The target is a bacterial SnoaL-like domain-containing protein.

Target sequence: MSVVDIEAFNADWLKAWSDKDTERLVSFYSEDTVYMDPQTAGGLKGRGALRTYLQGLFGATPEMVYVPEAVWVIEGGFCGRWICTVGPDGAGGKLRGFDLVLLKDGEITHNEVYVHQLPA

Starting nanobody, numbered sequentially along the chain: QVQLVESGGGLVQPGGSLRLSCAASGFTVSSYWMSWVRQAPGEGFEWVSSINKDGETFDGDSAKGRFTTSRDDAKNTLYLQMSNLQPEDTGVYYCATWITDEDGGLHLSWGQGTQVTVSS

Predicted complex (target, then binder):
Amino acid sequence: MSVVDIEAFNADWLKAWSDKDTERLVSFYSEDTVYMDPQTAGGLKGRGALRTYLQGLFGATPEMVYVPEAVWVIEGGFCGRWICTVGPDGAGGKLRGFDLVLLKDGEITHNEVYVHQLPA
Amino acid sequence: QVQLVESGGGLVQPGGSLRLSCAASGFTVSSYWMSWVRQAPGEGFEWVSSINKDGETFDGDSAKGRFTTSRDDAKNTLYLQMSNLQPEDTGVYYCATWITDEDGGLHLSWGQGTQVTVSS
């Protein structure tokens, strides 16, 4: 995939996170994907586990809006950095996140997420 | 260490009122976006309401007009005042916050929950 294709993929993918659109978001991932974030000990395997996790996460959180900040193309995928504003009009502050994303046939086969809170 | 302990749940009749408490230790509640989240039997998690560092409150659809989130900074305690309770409000209620760990990772931290049961 070209850098332009990766940037478009990343933007569409982050839009699904912002919309809390569980089915759209899961459709980016392969059947046997592995997903990891700070709250998933040992990682989640497969679309089914990811769907269940996202349903819980999206229900438990206020509005979250993810905006792409930077993308680095790597062998087999990309790394992306984003800013997330929490709550209506960002009243809950900002997070900065970093994703490793590995792709095969246009689907995410491996996703690792690292997040930190930005100063107010 | 970070700890959140919910209390104040119980059995109440439809139309009744209940006040939940969340005692926090290991951090200062007035420095964080604090939330109430609930889970009905057999359902996913639902965000109920939040309060930011400035004391502004933000309500999910289920809470508007009926529930009020507040905090007592001297007691490091979060409250949820619930009124006009209905059977669909039955569930386990958790207080939750986003805490940055020592490596900069963000965790959604919450307590053990307190059971609210609304039935005649």

Nothing here was measured: every structure and every effect on binding comes from a computed prediction.

## Step 1: Trp33 to Phe

The interface after Trp33 to Phe, in the binder's CDR1, is plausibly far more stable. The starting nanobody has no reliably modelled position on the target, whereas Phe33 settles against target Pro62, Val86, Ala91 and Gly92. This largely nonpolar patch probably accommodates a phenyl ring more easily than the bulkier indole. The variant becomes the current lead.

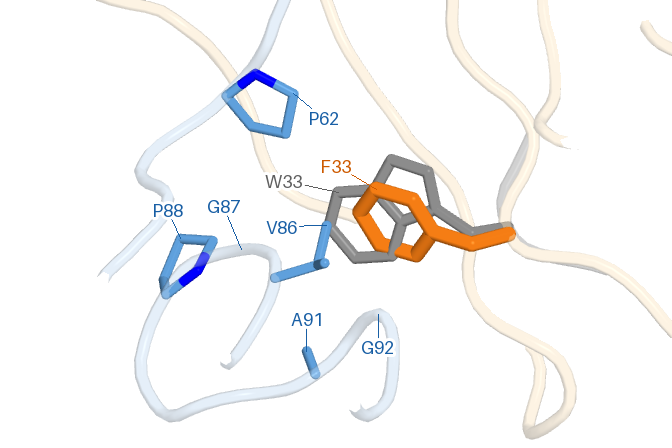
Trp33 to Phe beside target Pro62, Val86, Ala91 and Gly92, with the old side chain gray, the new one orange and target residues blue. In every panel, a dashed line is a polar contact in that particular model; the text follows the consensus of the predictions, so the two can differ.

## Step 2: Gly104 to Leu and Leu108 to Gln

Predicted affinity following Gly104 to Leu and Leu108 to Gln, both in CDR3, turns out lower. Gly104 grazes target Val115 and His116, while leucine finds no lasting contact. Gln108 rests against target Gln39 but lacks the backbone hydrogen bond that Leu108 makes to it. Either substitution could be responsible, and neither is kept.

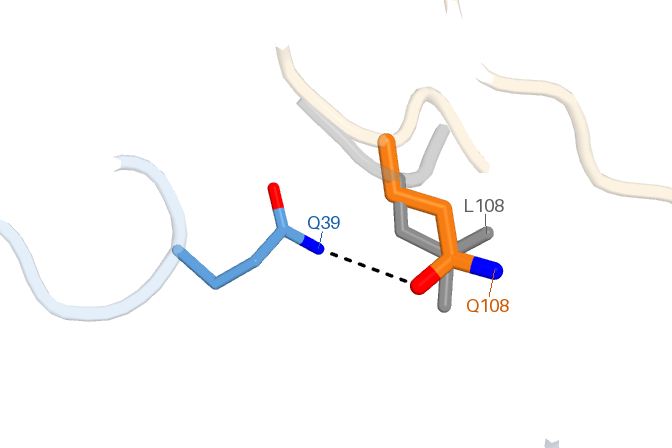
Leu108 to Gln beside target Gln39.

## Step 3: Leu106 to Gly and Leu108 to Ser

The computed affinity conferred by Leu106 to Gly and Leu108 to Ser trails the current lead's by a wide margin. Leu106 lies against target Leu95, Val115 and Gln117; glycine offers only a backbone hydrogen bond with Val115. Ser108 touches and hydrogen-bonds to target Gln39. Polar bonds may not repay the loss of two hydrophobic side chains, though the substitutions cannot be judged separately.

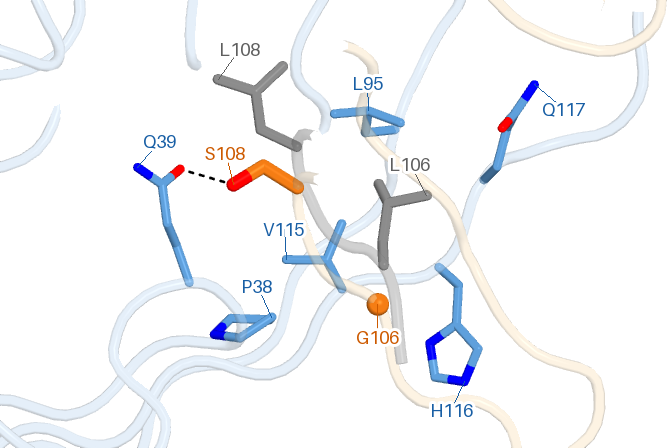
Leu106 to Gly and Leu108 to Ser near target Gln39, Leu95, Val115 and Gln117.

## Step 4: Phe58 to Tyr

In silico, the Phe58 to Tyr variant's affinity declines sharply relative to the current lead. Both rings sit in CDR2 against target Pro88 and Ala91, so the contacts do not explain the drop. The added hydroxyl may be costly to strip of water beside these nonpolar residues.

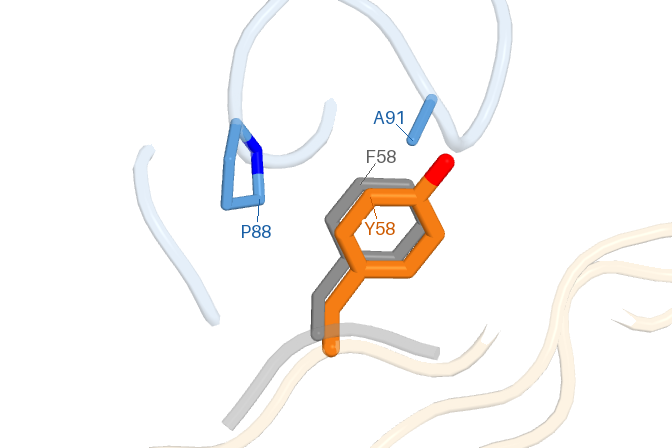
Phe58 to Tyr beside target Pro88 and Ala91.

## Step 5: Thr100 to Asn and Leu106 to Asp

Thr100 to Asn with Leu106 to Asp is thought to leave this binder less able to bind the target. Neither residue at CDR3 position 100 holds a contact. Asp106 hydrogen-bonds to the backbone of target Val115 and Gln117 and touches His116, but gives up leucine's contact with Leu95. A charge may be unwelcome here, although Asn100 could share the blame.

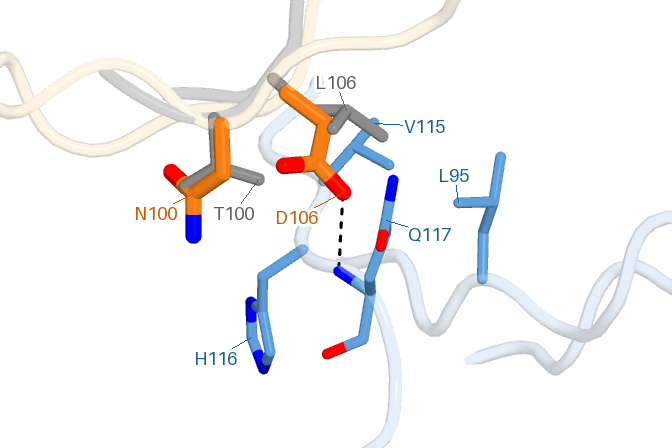
Leu106 to Asp and Thr100 to Asn, with target Leu95, Val115, His116 and Gln117.

## Step 6: Phe33 to Tyr

The interface after Phe33 to Tyr is plausibly far less stable. Tyrosine meets the same target residues, Pro62, Val86, Ala91 and Gly92, and binder Asn52 even gains a hydrogen bond to the Ala91 backbone. Like tryptophan, tyrosine is larger than phenylalanine and carries a polar group, which suggests that the patch prefers a compact, purely hydrocarbon ring.

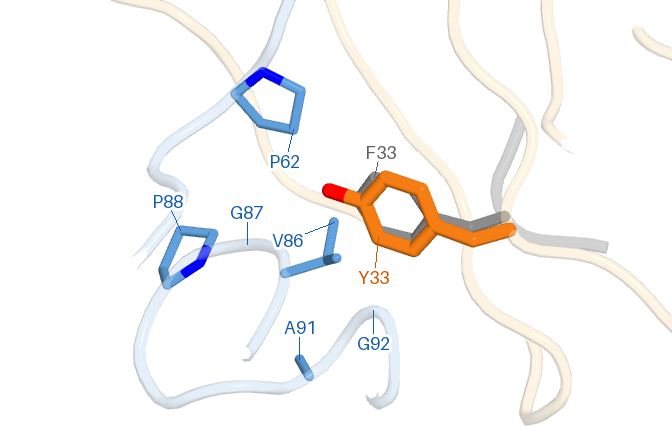
Phe33 to Tyr beside target Pro62, Val86, Ala91 and Gly92.

## Step 7: Leu108 to His

Modelled affinity following Leu108 to His turns out lower. The backbone hydrogen bond to target Gln39 survives, so that bond alone cannot account for leucine's advantage. The polar, rigid imidazole may fit the surroundings less well, and Leu108 stays.

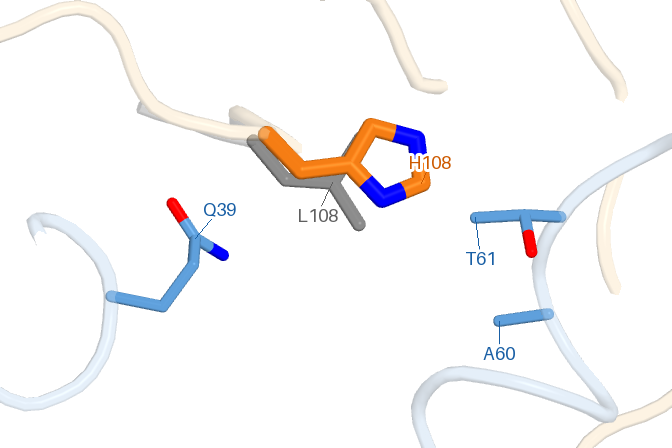
Leu108 to His near target Gln39, Ala60 and Thr61.

## Step 8: Leu106 to Ile

The predicted affinity conferred by Leu106 to Ile falls short of the current lead's. Both isomers touch target Leu95, Val115 and Gln117, leaving the difference unexplained by contacts. Isoleucine branches closer to the backbone, which may constrain the loop awkwardly.

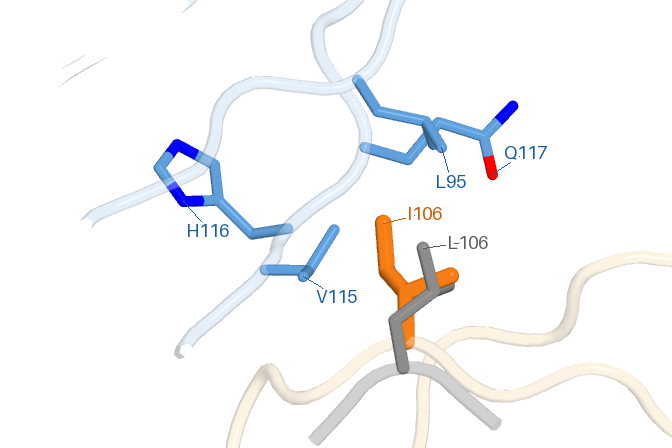
Leu106 to Ile beside target Leu95, Val115 and Gln117.

## Step 9: Thr100 to Ser

In silico, the Thr100 to Ser variant's affinity improves over the current lead. Neither side chain keeps hold of the target, but binder Trp98 now reaches target Leu57 and Met64, and binder Leu106 adds target His116. The effect appears indirect: removing a methyl group may let CDR3 settle differently. Ser100 joins Phe33 in the current lead.

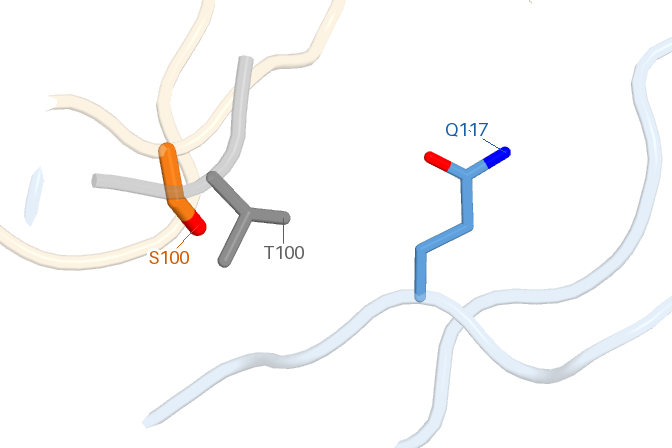
Thr100 to Ser, shown with target Gln117.

## Step 10: Leu108 to Phe

Leu108 to Phe is thought to leave this binder less able to bind the target. The ring leans on target Gln39, but the backbone hydrogen bond to that residue disappears, as does binder Trp98's contact with target Leu57. Since histidine also fares worse, shape may matter here as well as hydrophobicity.

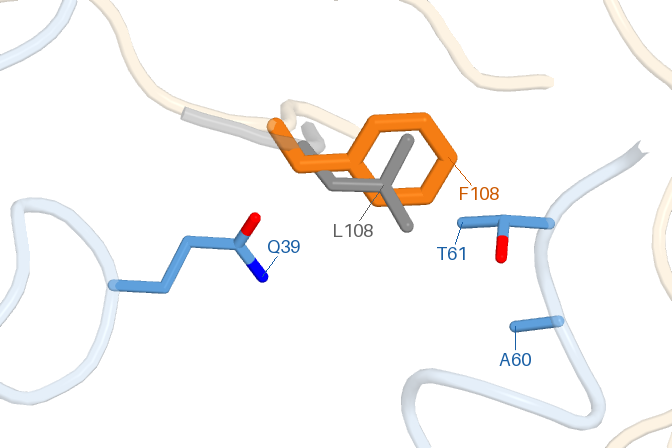
Leu108 to Phe near target Gln39, Ala60 and Thr61.

## Step 11: Phe58 to Tyr, with Ser100 present

The interface after Phe58 to Tyr is plausibly less stable in this background too. Once more, either ring touches target Pro88 and Ala91. The repeated result strengthens the inference that the hydroxyl is a liability, even though the contacts look alike.

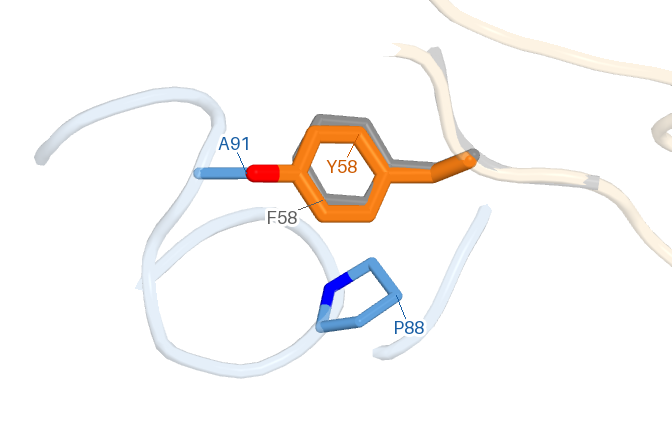
Phe58 to Tyr in the Ser100 background, beside target Pro88 and Ala91.

## Step 12: Gly105 to Val

Computed affinity following Gly105 to Val, in CDR3, turns out lower. Valine presses against target Pro38, which glycine only brushes. Meanwhile, binder Leu106 loses target Leu95, and binder Trp98 trades target Leu57 for Leu95. A side chain branched so near the backbone may gain its own contact at its neighbours' expense.

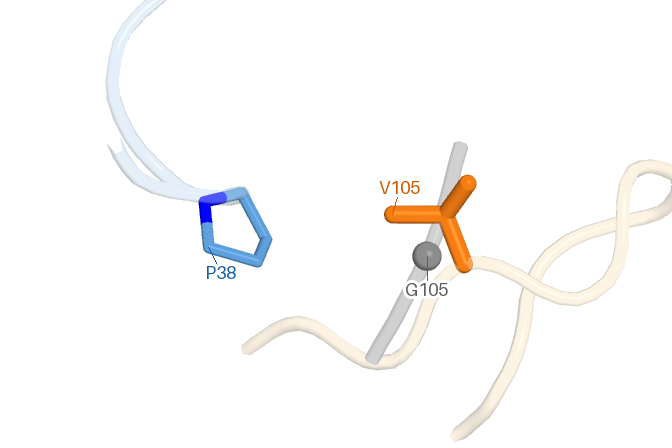
Gly105 to Val beside target Pro38.

## Step 13: Asn52 to Val

The expected affinity conferred by Asn52 to Val, in CDR2, lies far below the current lead's. Valine makes firmer contact with target Ala91 than asparagine does, but binder Phe33 loses Ala91, and binder Trp98 loses target Leu57 and Met64. A hydrophobic side chain here may compete with Phe33 and shift the whole binder.

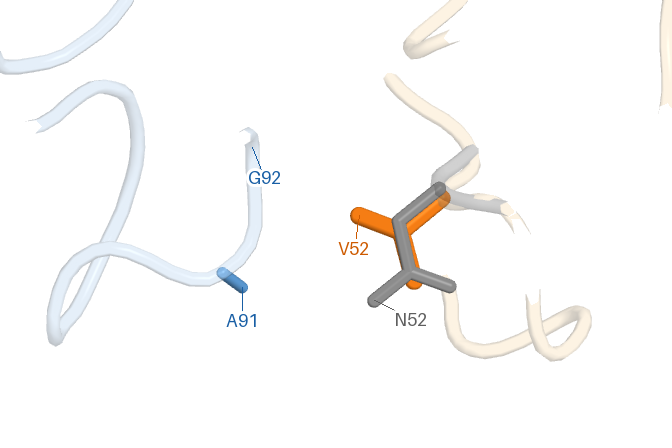
Asn52 to Val near target Ala91 and Gly92.

## Step 14: Asn52 to Phe and Leu106 to Ser

In silico, affinity with Asn52 to Phe and Leu106 to Ser declines steeply relative to the current lead. Before, Asn52 skims target Ala91 and Leu106 covers target Leu95, Val115, His116 and Gln117. Afterwards, the binder cannot be placed reliably at all. Crowding at 52 and lost hydrophobic surface at 106 are both possible causes.

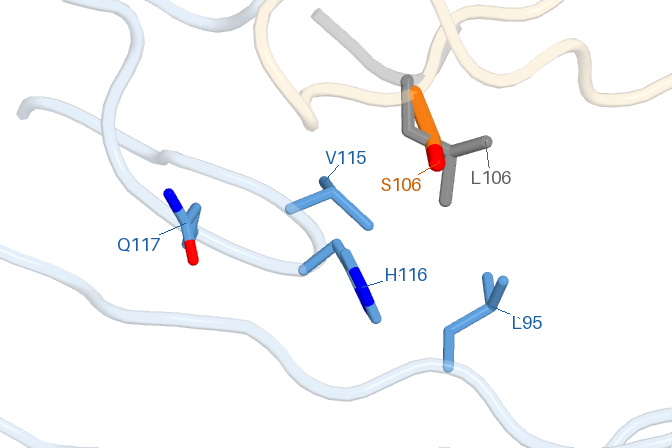
Leu106 to Ser, with target Leu95, Val115, His116 and Gln117.

## Step 15: Phe33 to Asp and Leu108 to Phe

Phe33 to Asp with Leu108 to Phe is thought to leave this binder much less able to bind the target. Asp33 abandons target Pro62, Val86 and Ala91, and only grazes Gly92 and Gly93. Phe108 touches target Gln39, this time retaining the backbone hydrogen bond. Phe108 alone carries a smaller penalty, so a short, charged side chain at the nonpolar patch probably adds to the damage.

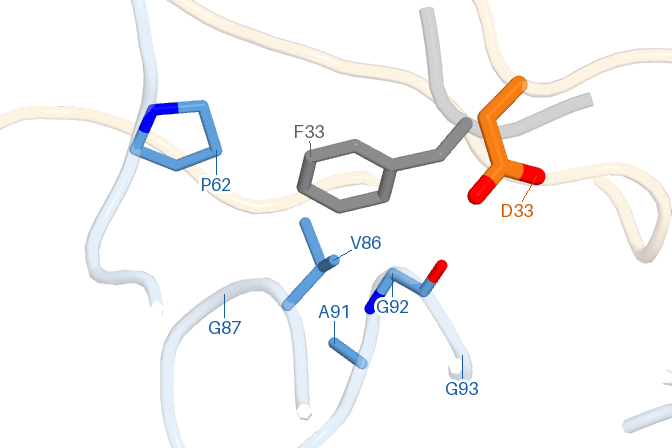
Phe33 to Asp near target Pro62, Val86, Ala91, Gly92 and Gly93.

## Step 16: Trp98 to Leu and Leu106 to Val

The interface after Trp98 to Leu and Leu106 to Val is plausibly less stable. Trp98 reaches from CDR3 to target Leu57 and Met64, whereas leucine only just meets Leu95. Val106 keeps target Val115, His116 and Gln117 but loses Leu95. Shrinking both side chains probably leaves hydrophobic surface uncovered, though their shares are unknown.

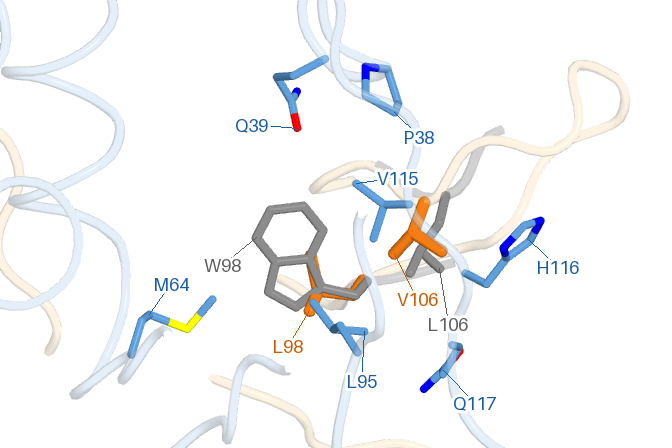
Trp98 to Leu and Leu106 to Val near target Met64, Leu95, Val115, His116 and Gln117.

## Step 17: Gly105 to Gln and Leu106 to Ala

Predicted affinity following Gly105 to Gln and Leu106 to Ala turns out higher. Where glycine merely brushes target Pro38, Gln105 lies against Pro38 and Tyr114 and hydrogen-bonds to the Val115 backbone. Ala106 gives up target Leu95 and Gln117, keeps Val115 and His116, and forms a backbone-to-backbone hydrogen bond with Val115. Binder Trp98 loses target Leu57 but picks up Leu95 and a backbone hydrogen bond to Gln117.

The long glutamine and small alanine may together let CDR3 sit snugly along this target strand. Neither is tested alone, so the credit belongs to the pair, and both enter the current lead.

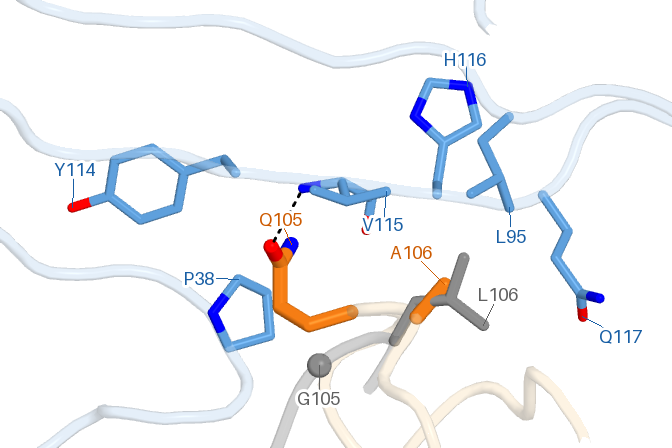
Gly105 to Gln and Leu106 to Ala beside target Pro38, Tyr114, Val115 and His116.

## Step 18: Ile99 to Thr

The computed affinity conferred by Ile99 to Thr roughly equals the current lead's. Either residue makes only glancing contact from CDR3 with target Gln117, which may explain the indifference to polarity. Ile99 is retained.

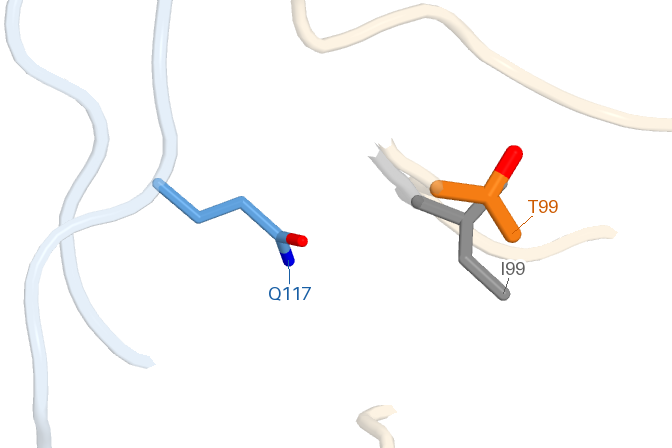
Ile99 to Thr near target Gln117.

## The resulting design

The best design overall carries Trp33 to Phe, Thr100 to Ser, Gly105 to Gln and Leu106 to Ala. It has a confidently modelled interface and is predicted to bind far better than the start.

Final sequence: QVQLVESGGGLVQPGGSLRLSCAASGFTVSSYFMSWVRQAPGEGFEWVSSINKDGETFDGDSAKGRFTTSRDDAKNTLYLQMSNLQPEDTGVYYCATWISDEDGQAHLSWGQGTQVTVSS

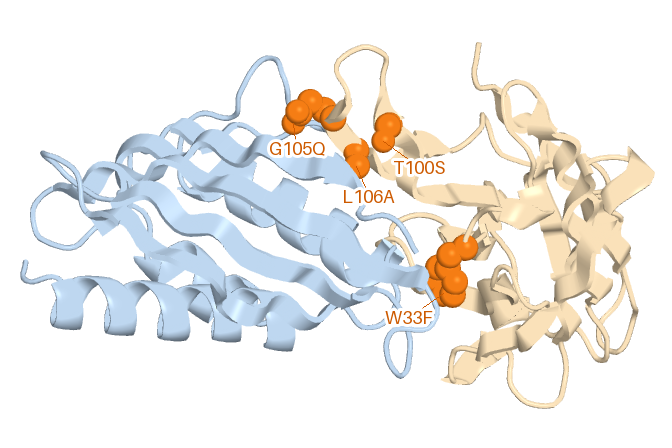
The final complex, with the target pale blue, the binder pale orange and the side chains that differ from the start as orange spheres.

## What this target wants from a binder

The predictions favor plain phenyl rings at binder positions 33 and 58, covering the target patch formed by Pro62, Val86, Pro88, Ala91 and Gly92. Nearby, they prefer asparagine to valine at binder position 52.

In CDR3, they favor Gln105 paired with Ala106 along target Tyr114, Val115 and His116, serine at 100, and leucine at 108, whose backbone bonds to target Gln39. The large ring of binder Trp98 spans target Gln39, Met64 and Leu95, although it is never replaced on its own. Position 99 accepts isoleucine or threonine.

Other contacts go untested. Binder His107 meets target Pro38 and Gln39, while framework residues Val37, Phe45, Trp47 and Trp110 together cover target Gly56 and the stretch from Gly59 to Pro62.

The predictions argue against tyrosine at 33 or 58, tryptophan or aspartate at 33, valine at 52 or 105, isoleucine at 106, and histidine or phenylalanine at 108. They also warn against prizing a new contact in isolation, since it can come with losses elsewhere in the interface.